Biochemist: The target is a DUF503 domain-containing protein from Eubacteriales: MTTLSARLTFYIPYSVSLKDKRQVCRSLVEKTRNRFNVSIAEVDTQDAHKTLTLGIAVVSGDTAHAQRSLNQIIRFMEEHAEAELIDIEEGA

The starting binder is a nanobody: DVQLVESGGGVVQPGGSLRLSCVASGYTVSTYFMGWYRQAPGKEREKVAHISGPDLIFYADSAKGRFTISRDESKNTVYLQMNSLRPEDTAAYYCRANRRTTVFAYWGQGTLVTVSS

How does it sit on the target?

Structural biologist: The prediction cannot place it reliably. All the structures and binding effects here are computed, so experiments might show something different. Residues are numbered sequentially along each chain, not by an antibody scheme.

Biochemist: What does Pro54→Tyr/Asn98→Ser do to the nanobody?

Structural biologist: The variant ranks lower than the start. It replaces a rigid CDR2 proline with an aromatic residue and shortens a polar side chain in CDR3. Neither design has a dependable pose, so contacts cannot explain the drop.

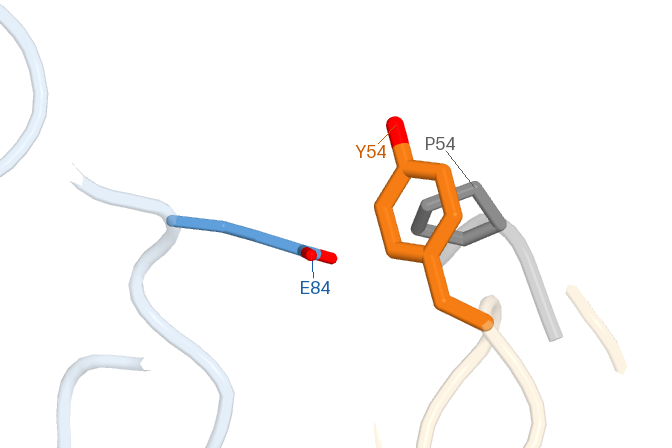
Pro54→Tyr near target Glu84, with the old side chain gray, the new one orange and target residues blue. These views use one predicted model apiece and draw its polar contacts as dashes; the text follows the consensus of the predictions, so the two can differ.

Biochemist: And Phe33→His/Phe58→Leu?

Structural biologist: The predicted effect is negative. The ring at position 33 in CDR1 becomes smaller and more polar, and position 58 in CDR2 loses its ring altogether. The binder's placement remains uncertain.

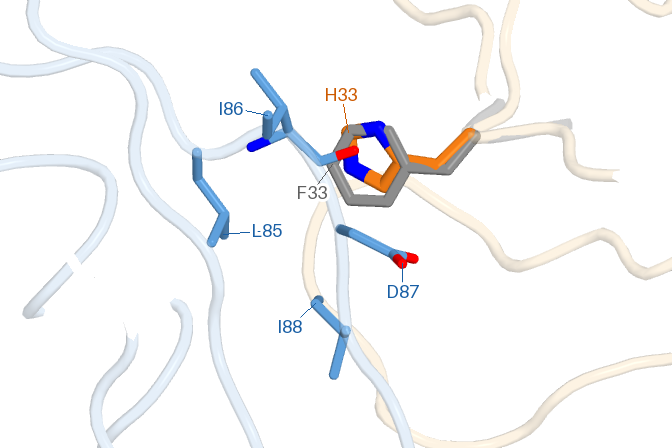
Phe33→His with target Leu85, Ile86, Asp87 and Ile88.

Biochemist: What about Leu56→Asp/Asn98→Gln?

Structural biologist: Predicted affinity is lower. CDR2 trades a hydrophobic side chain for a negative charge, and the CDR3 amide grows longer. There is still no reliable interface to interpret, and the start remains the current lead.

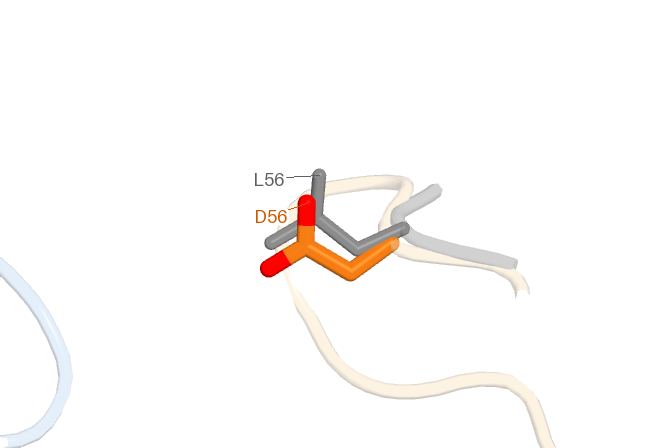
Leu56→Asp, with the old binder laid onto the new pose and no target residue close enough to draw.

Biochemist: How does Thr101→Gly/Thr102→Tyr fare?

Structural biologist: It ranks far higher and becomes the current lead. The nanobody now has a defined pose, with CDR3 against a target helix. The backbone of Gly101 hydrogen-bonds to target Arg75, while Tyr102 lies against target Asn71 and Arg75 and also hydrogen-bonds to that arginine. Glycine may let the loop turn close to the helix while tyrosine supplies a broad surface, but their contributions cannot be separated.

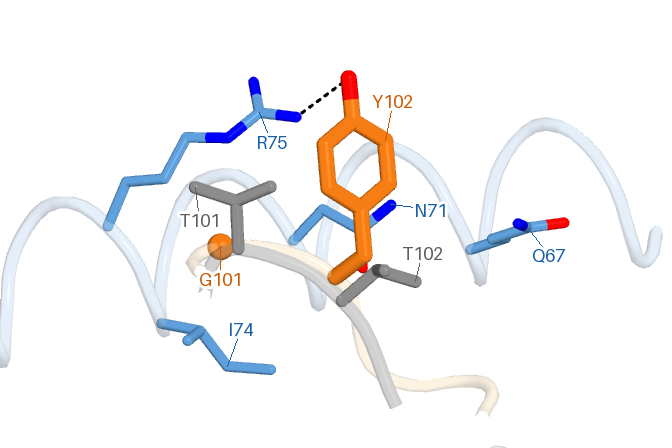
Thr101→Gly/Thr102→Tyr with target Gln67, Asn71, Ile74 and Arg75.

Biochemist: From there, what does Phe33→Leu/Ser52→Asp do?

Structural biologist: It is predicted to weaken binding greatly. In the current lead, Phe33 covers the target strand from Leu85 to Ile88, and Ser52 in CDR2 touches target Ile86. The variant has no reliable pose. Leucine may cover that strand less well, or aspartate may pay a price for sitting against a hydrophobic residue.

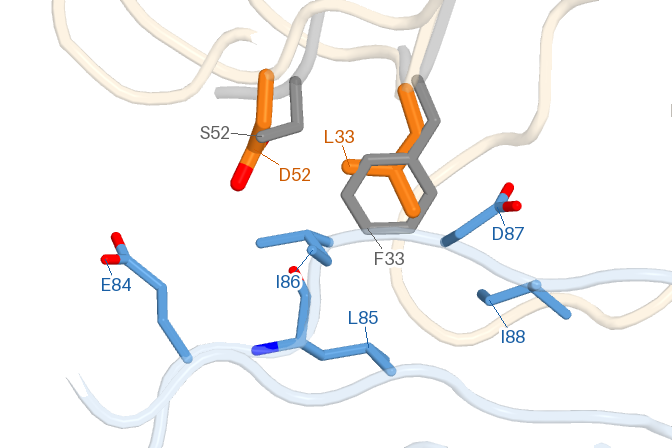
Phe33→Leu/Ser52→Asp beside target residues Glu84 to Ile88.

Biochemist: And Phe33→Trp/Asn98→Trp?

Structural biologist: This ranks far lower. Binder Phe33 and Asn98 both rest against target Ile88, and with tryptophans in their place the pose becomes uncertain. Two such large rings may crowd the same stretch of strand.

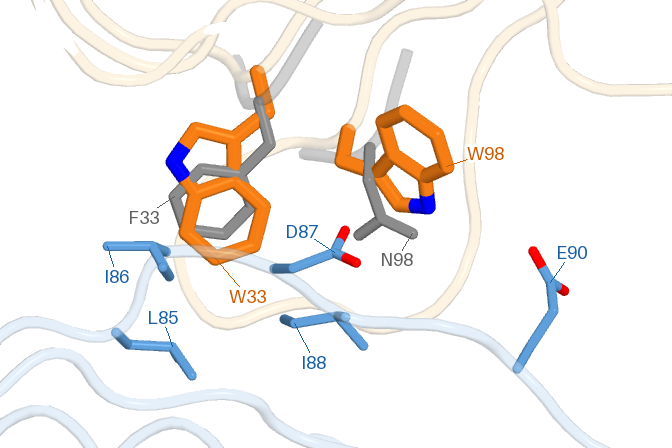
Phe33→Trp/Asn98→Trp with target Leu85 to Ile88 and Glu90.

Biochemist: What happens with Ser52→Trp/Gly101→Asp?

Structural biologist: The pair is predicted to destabilize the complex severely. Ser52 lies against target Ile86 and Gly101 bonds to target Arg75, whereas the variant cannot be placed with confidence. Both sites may have little room for a larger residue.

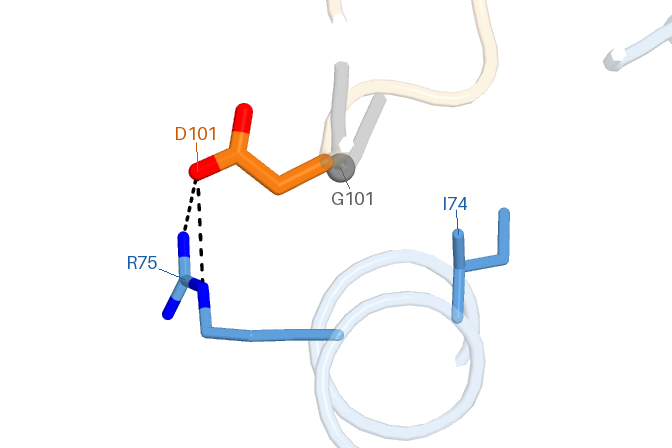
Gly101→Asp with target Ile74 and Arg75.

Biochemist: How about Ser52→Phe/Tyr102→His?

Structural biologist: Predicted affinity is much lower, and the pose is again unresolved. Phenylalanine adds bulk where serine meets target Ile86, and the shorter histidine may not reproduce tyrosine's contacts with target Asn71 and Arg75. Either could be responsible.

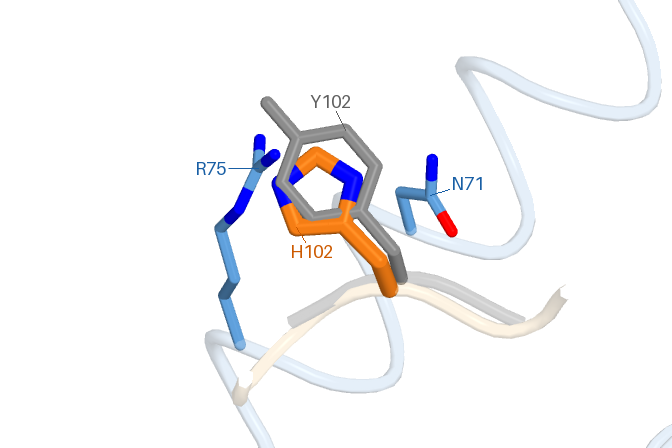
Tyr102→His with target Asn71 and Arg75.

Biochemist: And Asn98→Arg/Phe104→Leu?

Structural biologist: The predicted effect is strongly negative. In the current lead's CDR3, Asn98 touches target Ile88, and Phe104 spans target Leu4, Gln67 and Glu90. No dependable pose survives the mutations, perhaps because arginine is too long for its site or leucine cannot replace the flat ring.

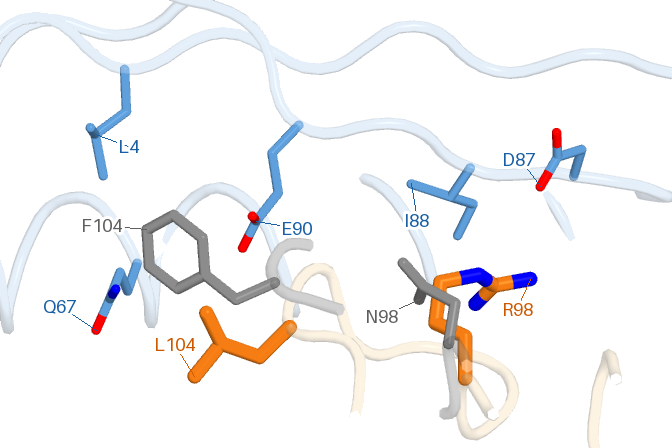
Asn98→Arg/Phe104→Leu with target Leu4, Gln67, Asp87, Ile88 and Glu90.

Biochemist: What does Val103→Leu/Phe104→His give?

Structural biologist: It ranks lower. Val103 nestles among target Ala6, Leu70, Ile74 and Glu90. Leucine keeps the backbone hydrogen bond to target Asn71 but leaves Leu70 and Ile74, and His104 holds none of phenylalanine's contacts. Binder Tyr102 also loses its bond to target Arg75. Gains elsewhere, including a salt bridge from binder Arg100 to target Glu84, apparently do not compensate.

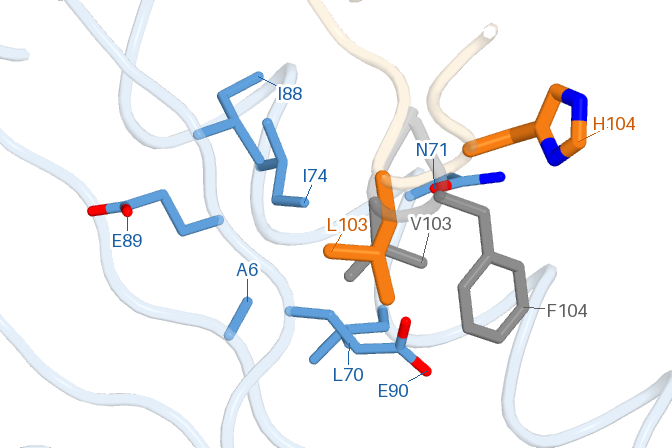
Val103→Leu/Phe104→His with target residues including Ala6, Leu70, Asn71, Ile74 and Glu90.

Biochemist: What about Phe33→Met/Ser52→Ala/Arg96→Lys?

Structural biologist: Predicted affinity is much higher, making this the current lead. Met33 covers target Ile86 to Ile88, and Ala52 still touches Ile86. Lys96 in CDR3 preserves arginine's salt bridge to target Asp87 and its hydrogen bond to the Ile88 backbone. Binder Asn98 gains a bond to that backbone too, although a few packing contacts disappear. The slimmer side chains may fit the strand more comfortably, but such similar contacts hardly explain so large a gain.

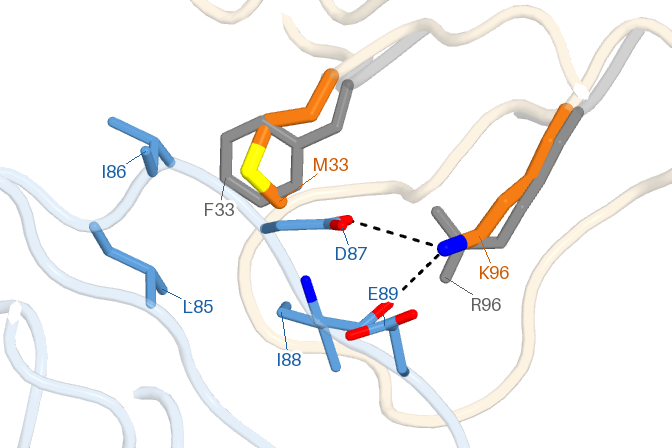
Phe33→Met/Arg96→Lys beside target residues Leu85 to Glu89.

Biochemist: On that background, what does Asn98→Ser/Gly101→Ala do?

Structural biologist: It is predicted to weaken binding sharply, and the pose shifts. Ser98 bonds to target Asp87 instead of holding Ile88, and Ala101 loses glycine's backbone bond to target Arg75. Binder Val103 also leaves target Ile74. Even small changes here seem able to displace the loop.

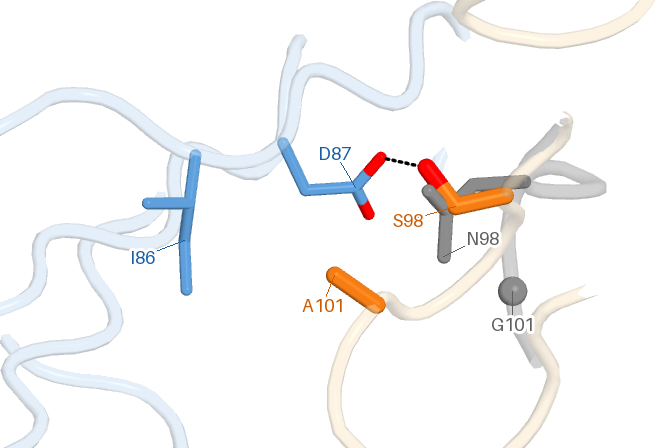
Asn98→Ser/Gly101→Ala near target Ile86 and Asp87, with the old binder laid onto the new pose.

Biochemist: And Val103→Ser/Phe104→Asn?

Structural biologist: That variant ranks far lower. Ser103 adds hydrogen bonds to target Gln67 and Asn71 but gives up valine's packing against Leu70 and Ile74, while Asn104 only grazes the target. The new polar contacts appear to be poor substitutes for burying hydrophobic surface.

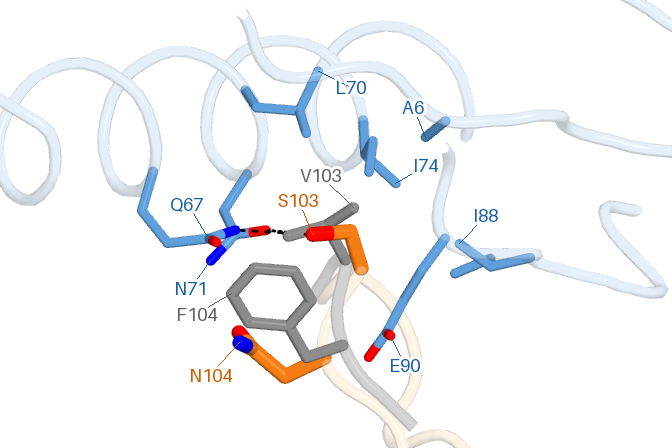
Val103→Ser/Phe104→Asn with target residues including Gln67, Leu70, Asn71 and Ile74.

Biochemist: How does Asn98→Asp/Tyr102→Phe/Val103→Gly compare?

Structural biologist: It is predicted to destabilize the complex greatly, leaving no trustworthy pose. The mutations put a charge where Asn98 meets target Ile88, remove the hydroxyl from the tyrosine that bonds to target Arg75, and delete the side chain touching target Leu70 and Ile74. Any of these could contribute.

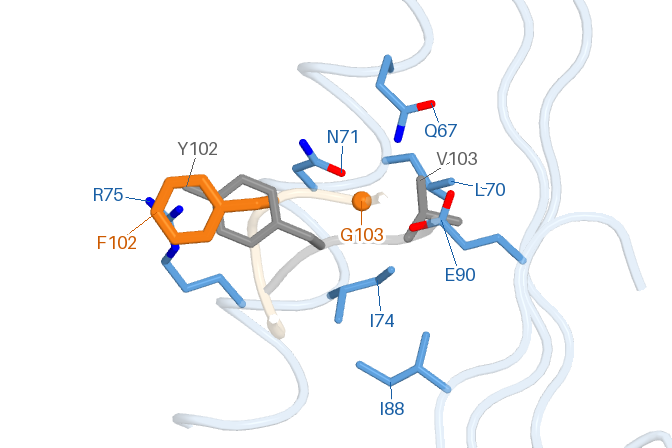
Tyr102→Phe/Val103→Gly with target residues including Leu70, Asn71, Ile74 and Arg75.

Biochemist: What about His50→Trp/Leu56→Val/Tyr102→Phe?

Structural biologist: The predicted effect is negative. In CDR2, Trp50 keeps histidine's bond to the target's Ile86 backbone and its contact with Asp87. The shorter Val56 still touches target Tyr11 and Ile86 but no longer reaches Glu84, and Phe102 loses the hydrogen bond to target Arg75. Those losses are plausible causes, though neither is isolated.

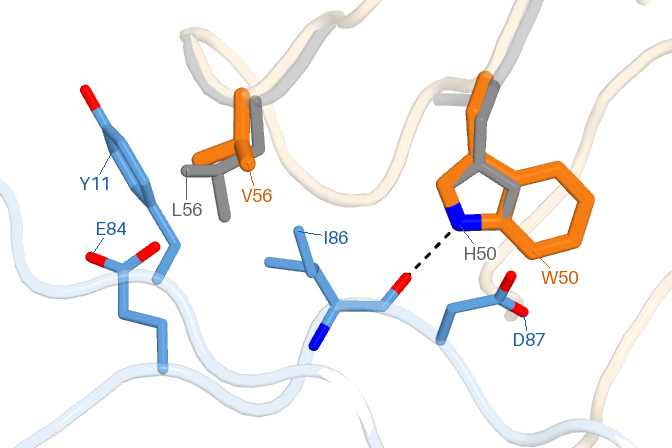
His50→Trp/Leu56→Val with target Tyr11, Glu84, Ile86 and Asp87.

Biochemist: And Leu56→Tyr/Phe58→Met/Val103→Asp?

Structural biologist: Predicted affinity is far lower. Tyr56 keeps target Tyr11 and Ile86 but loses Glu84, and Met58 gives up phenylalanine's hold on Tyr11 and Ile86. Asp103 leaves target Leu70 and Ile74, as might be expected of a charge at a hydrophobic patch. Binder Asp55 also ends up near target Glu84, where the like charges may repel.

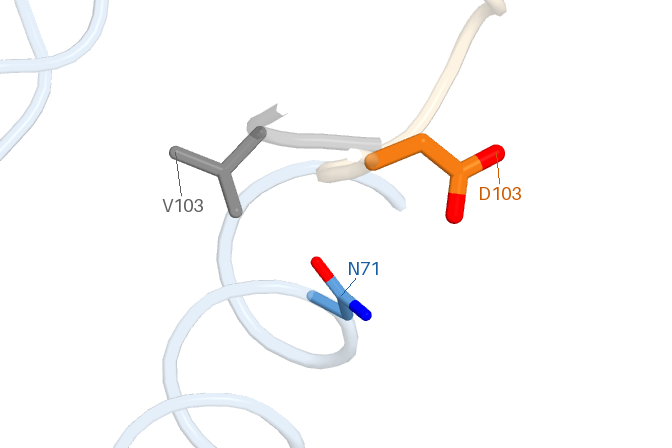
Val103→Asp near target Asn71, with the old binder laid onto the new pose.

Biochemist: What happens with Leu56→Arg/Ala105→Gly?

Structural biologist: The pair is predicted to strengthen binding and is carried forward. Arg56 still lies against target Tyr11 and turns leucine's simple contact with Glu84 into a salt bridge. In CDR3, Ala105 has no lasting contact, and Gly105 merely brushes target Glu90. However, binder Val103 and Trp107 now engage that glutamate, and Lys96 moves its salt bridge there from target Asp87. Better charge pairing and a more flexible loop may both help.

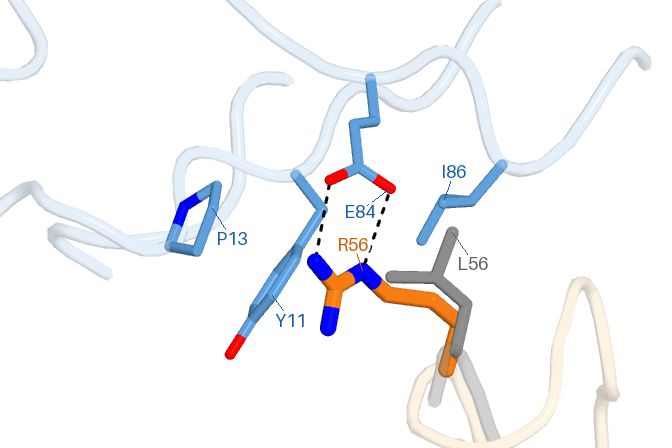
Leu56→Arg with target Tyr11, Pro13, Glu84 and Ile86.

Biochemist: How about Gly101→Ile/Val103→Phe?

Structural biologist: It ranks far lower than the current lead. Ile101 touches target Arg75 and Glu78 but lacks glycine's backbone bond, while Phe103 keeps valine's contacts and adds target Ala6. Elsewhere, binder Asn98 lets go of target Ile88, and binder Arg100 loses its bond to the target's Leu85 backbone. Extra bulk against the helix may pry CDR3 off the strand.

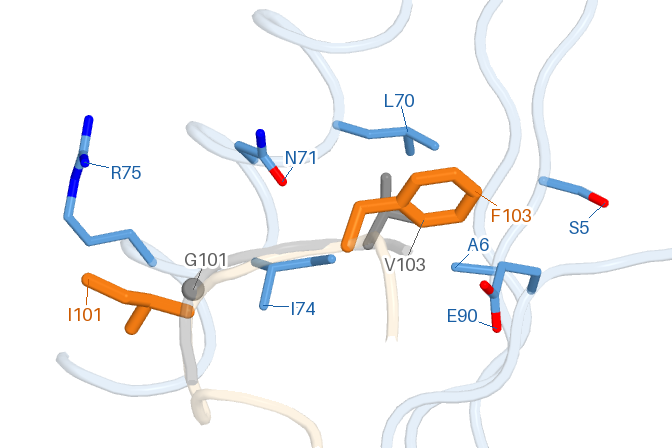
Gly101→Ile/Val103→Phe with target residues including Ala6, Leu70, Ile74 and Arg75.

Biochemist: And Tyr32→Leu/Phe58→Arg?

Structural biologist: The predicted effect is positive, so this becomes the current lead. Position 32 in CDR1 makes no persistent contact before or after. Arg58 keeps target Ile86 but loses Tyr11, and binder Met33 extends to target Leu85, while binder Asn98 and Trp107 lose hydrogen bonds. These mixed changes do not clearly explain the gain.

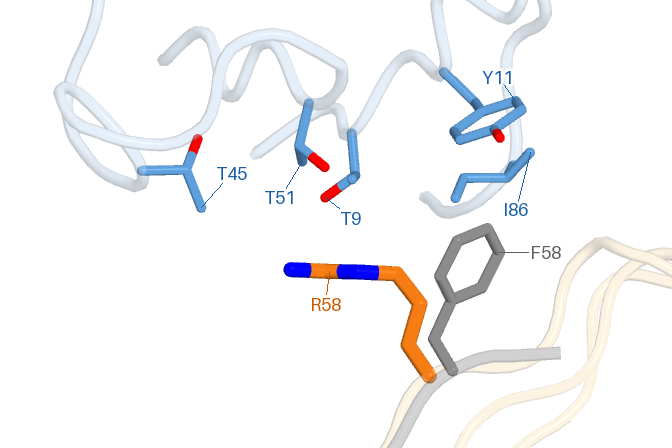
Phe58→Arg with target Thr9, Tyr11, Thr45, Thr51 and Ile86.

Biochemist: Which design comes out best overall?

Structural biologist: That last variant, which ranks far higher than the start and has a confidently predicted interface. It carries Tyr32→Leu/Phe33→Met/Ser52→Ala/Leu56→Arg/Phe58→Arg/Arg96→Lys/Thr101→Gly/Thr102→Tyr/Ala105→Gly.

Its sequence is: DVQLVESGGGVVQPGGSLRLSCVASGYTVSTLMMGWYRQAPGKEREKVAHIAGPDRIRYADSAKGRFTISRDESKNTVYLQMNSLRPEDTAAYYCKANRRGYVFGYWGQGTLVTVSS

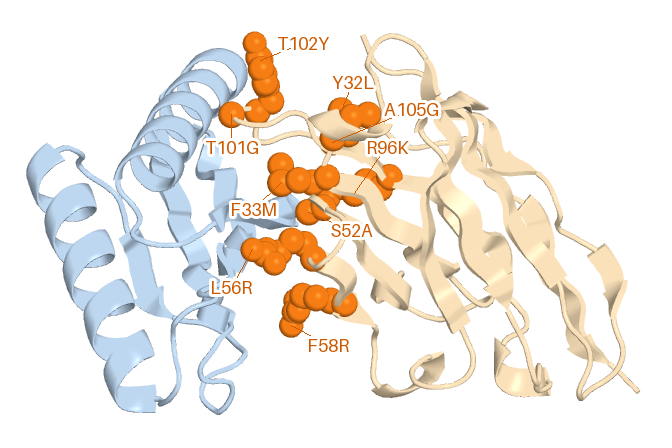
The whole final complex, target pale blue and binder pale orange, with side chains that differ from the start as orange spheres.

Biochemist: So what does this target want from a binder?

Structural biologist: Along the target strand from Leu85 to Ile88, the predictions favor close packing by Met33, a small residue such as Ala52, and Asn98, with His50, Lys96 and Arg100 hydrogen-bonding to the strand's backbone.

At the helix, they favor Gly101 bonding to target Arg75 and the compact, hydrophobic Val103 against target Leu70 and Ile74. Beside it, aromatic Phe104 covers target Leu4, Gln67 and Glu90. Tyr102 seems worth keeping, although it is not a steady contact in the final complex.

They also favor positive partners for the target's acids: binder Arg56 for Glu84, Lys96 for Glu90, Arg100 for Glu78, and framework Lys47 for Asp87 and Glu89.

On the binder, they argue against bulk or negative charge at 52, any side chain at 101, polar or larger residues at 103, and replacing Asn98 or Phe104. Because every variant combines mutations, these preferences for individual positions remain inferences.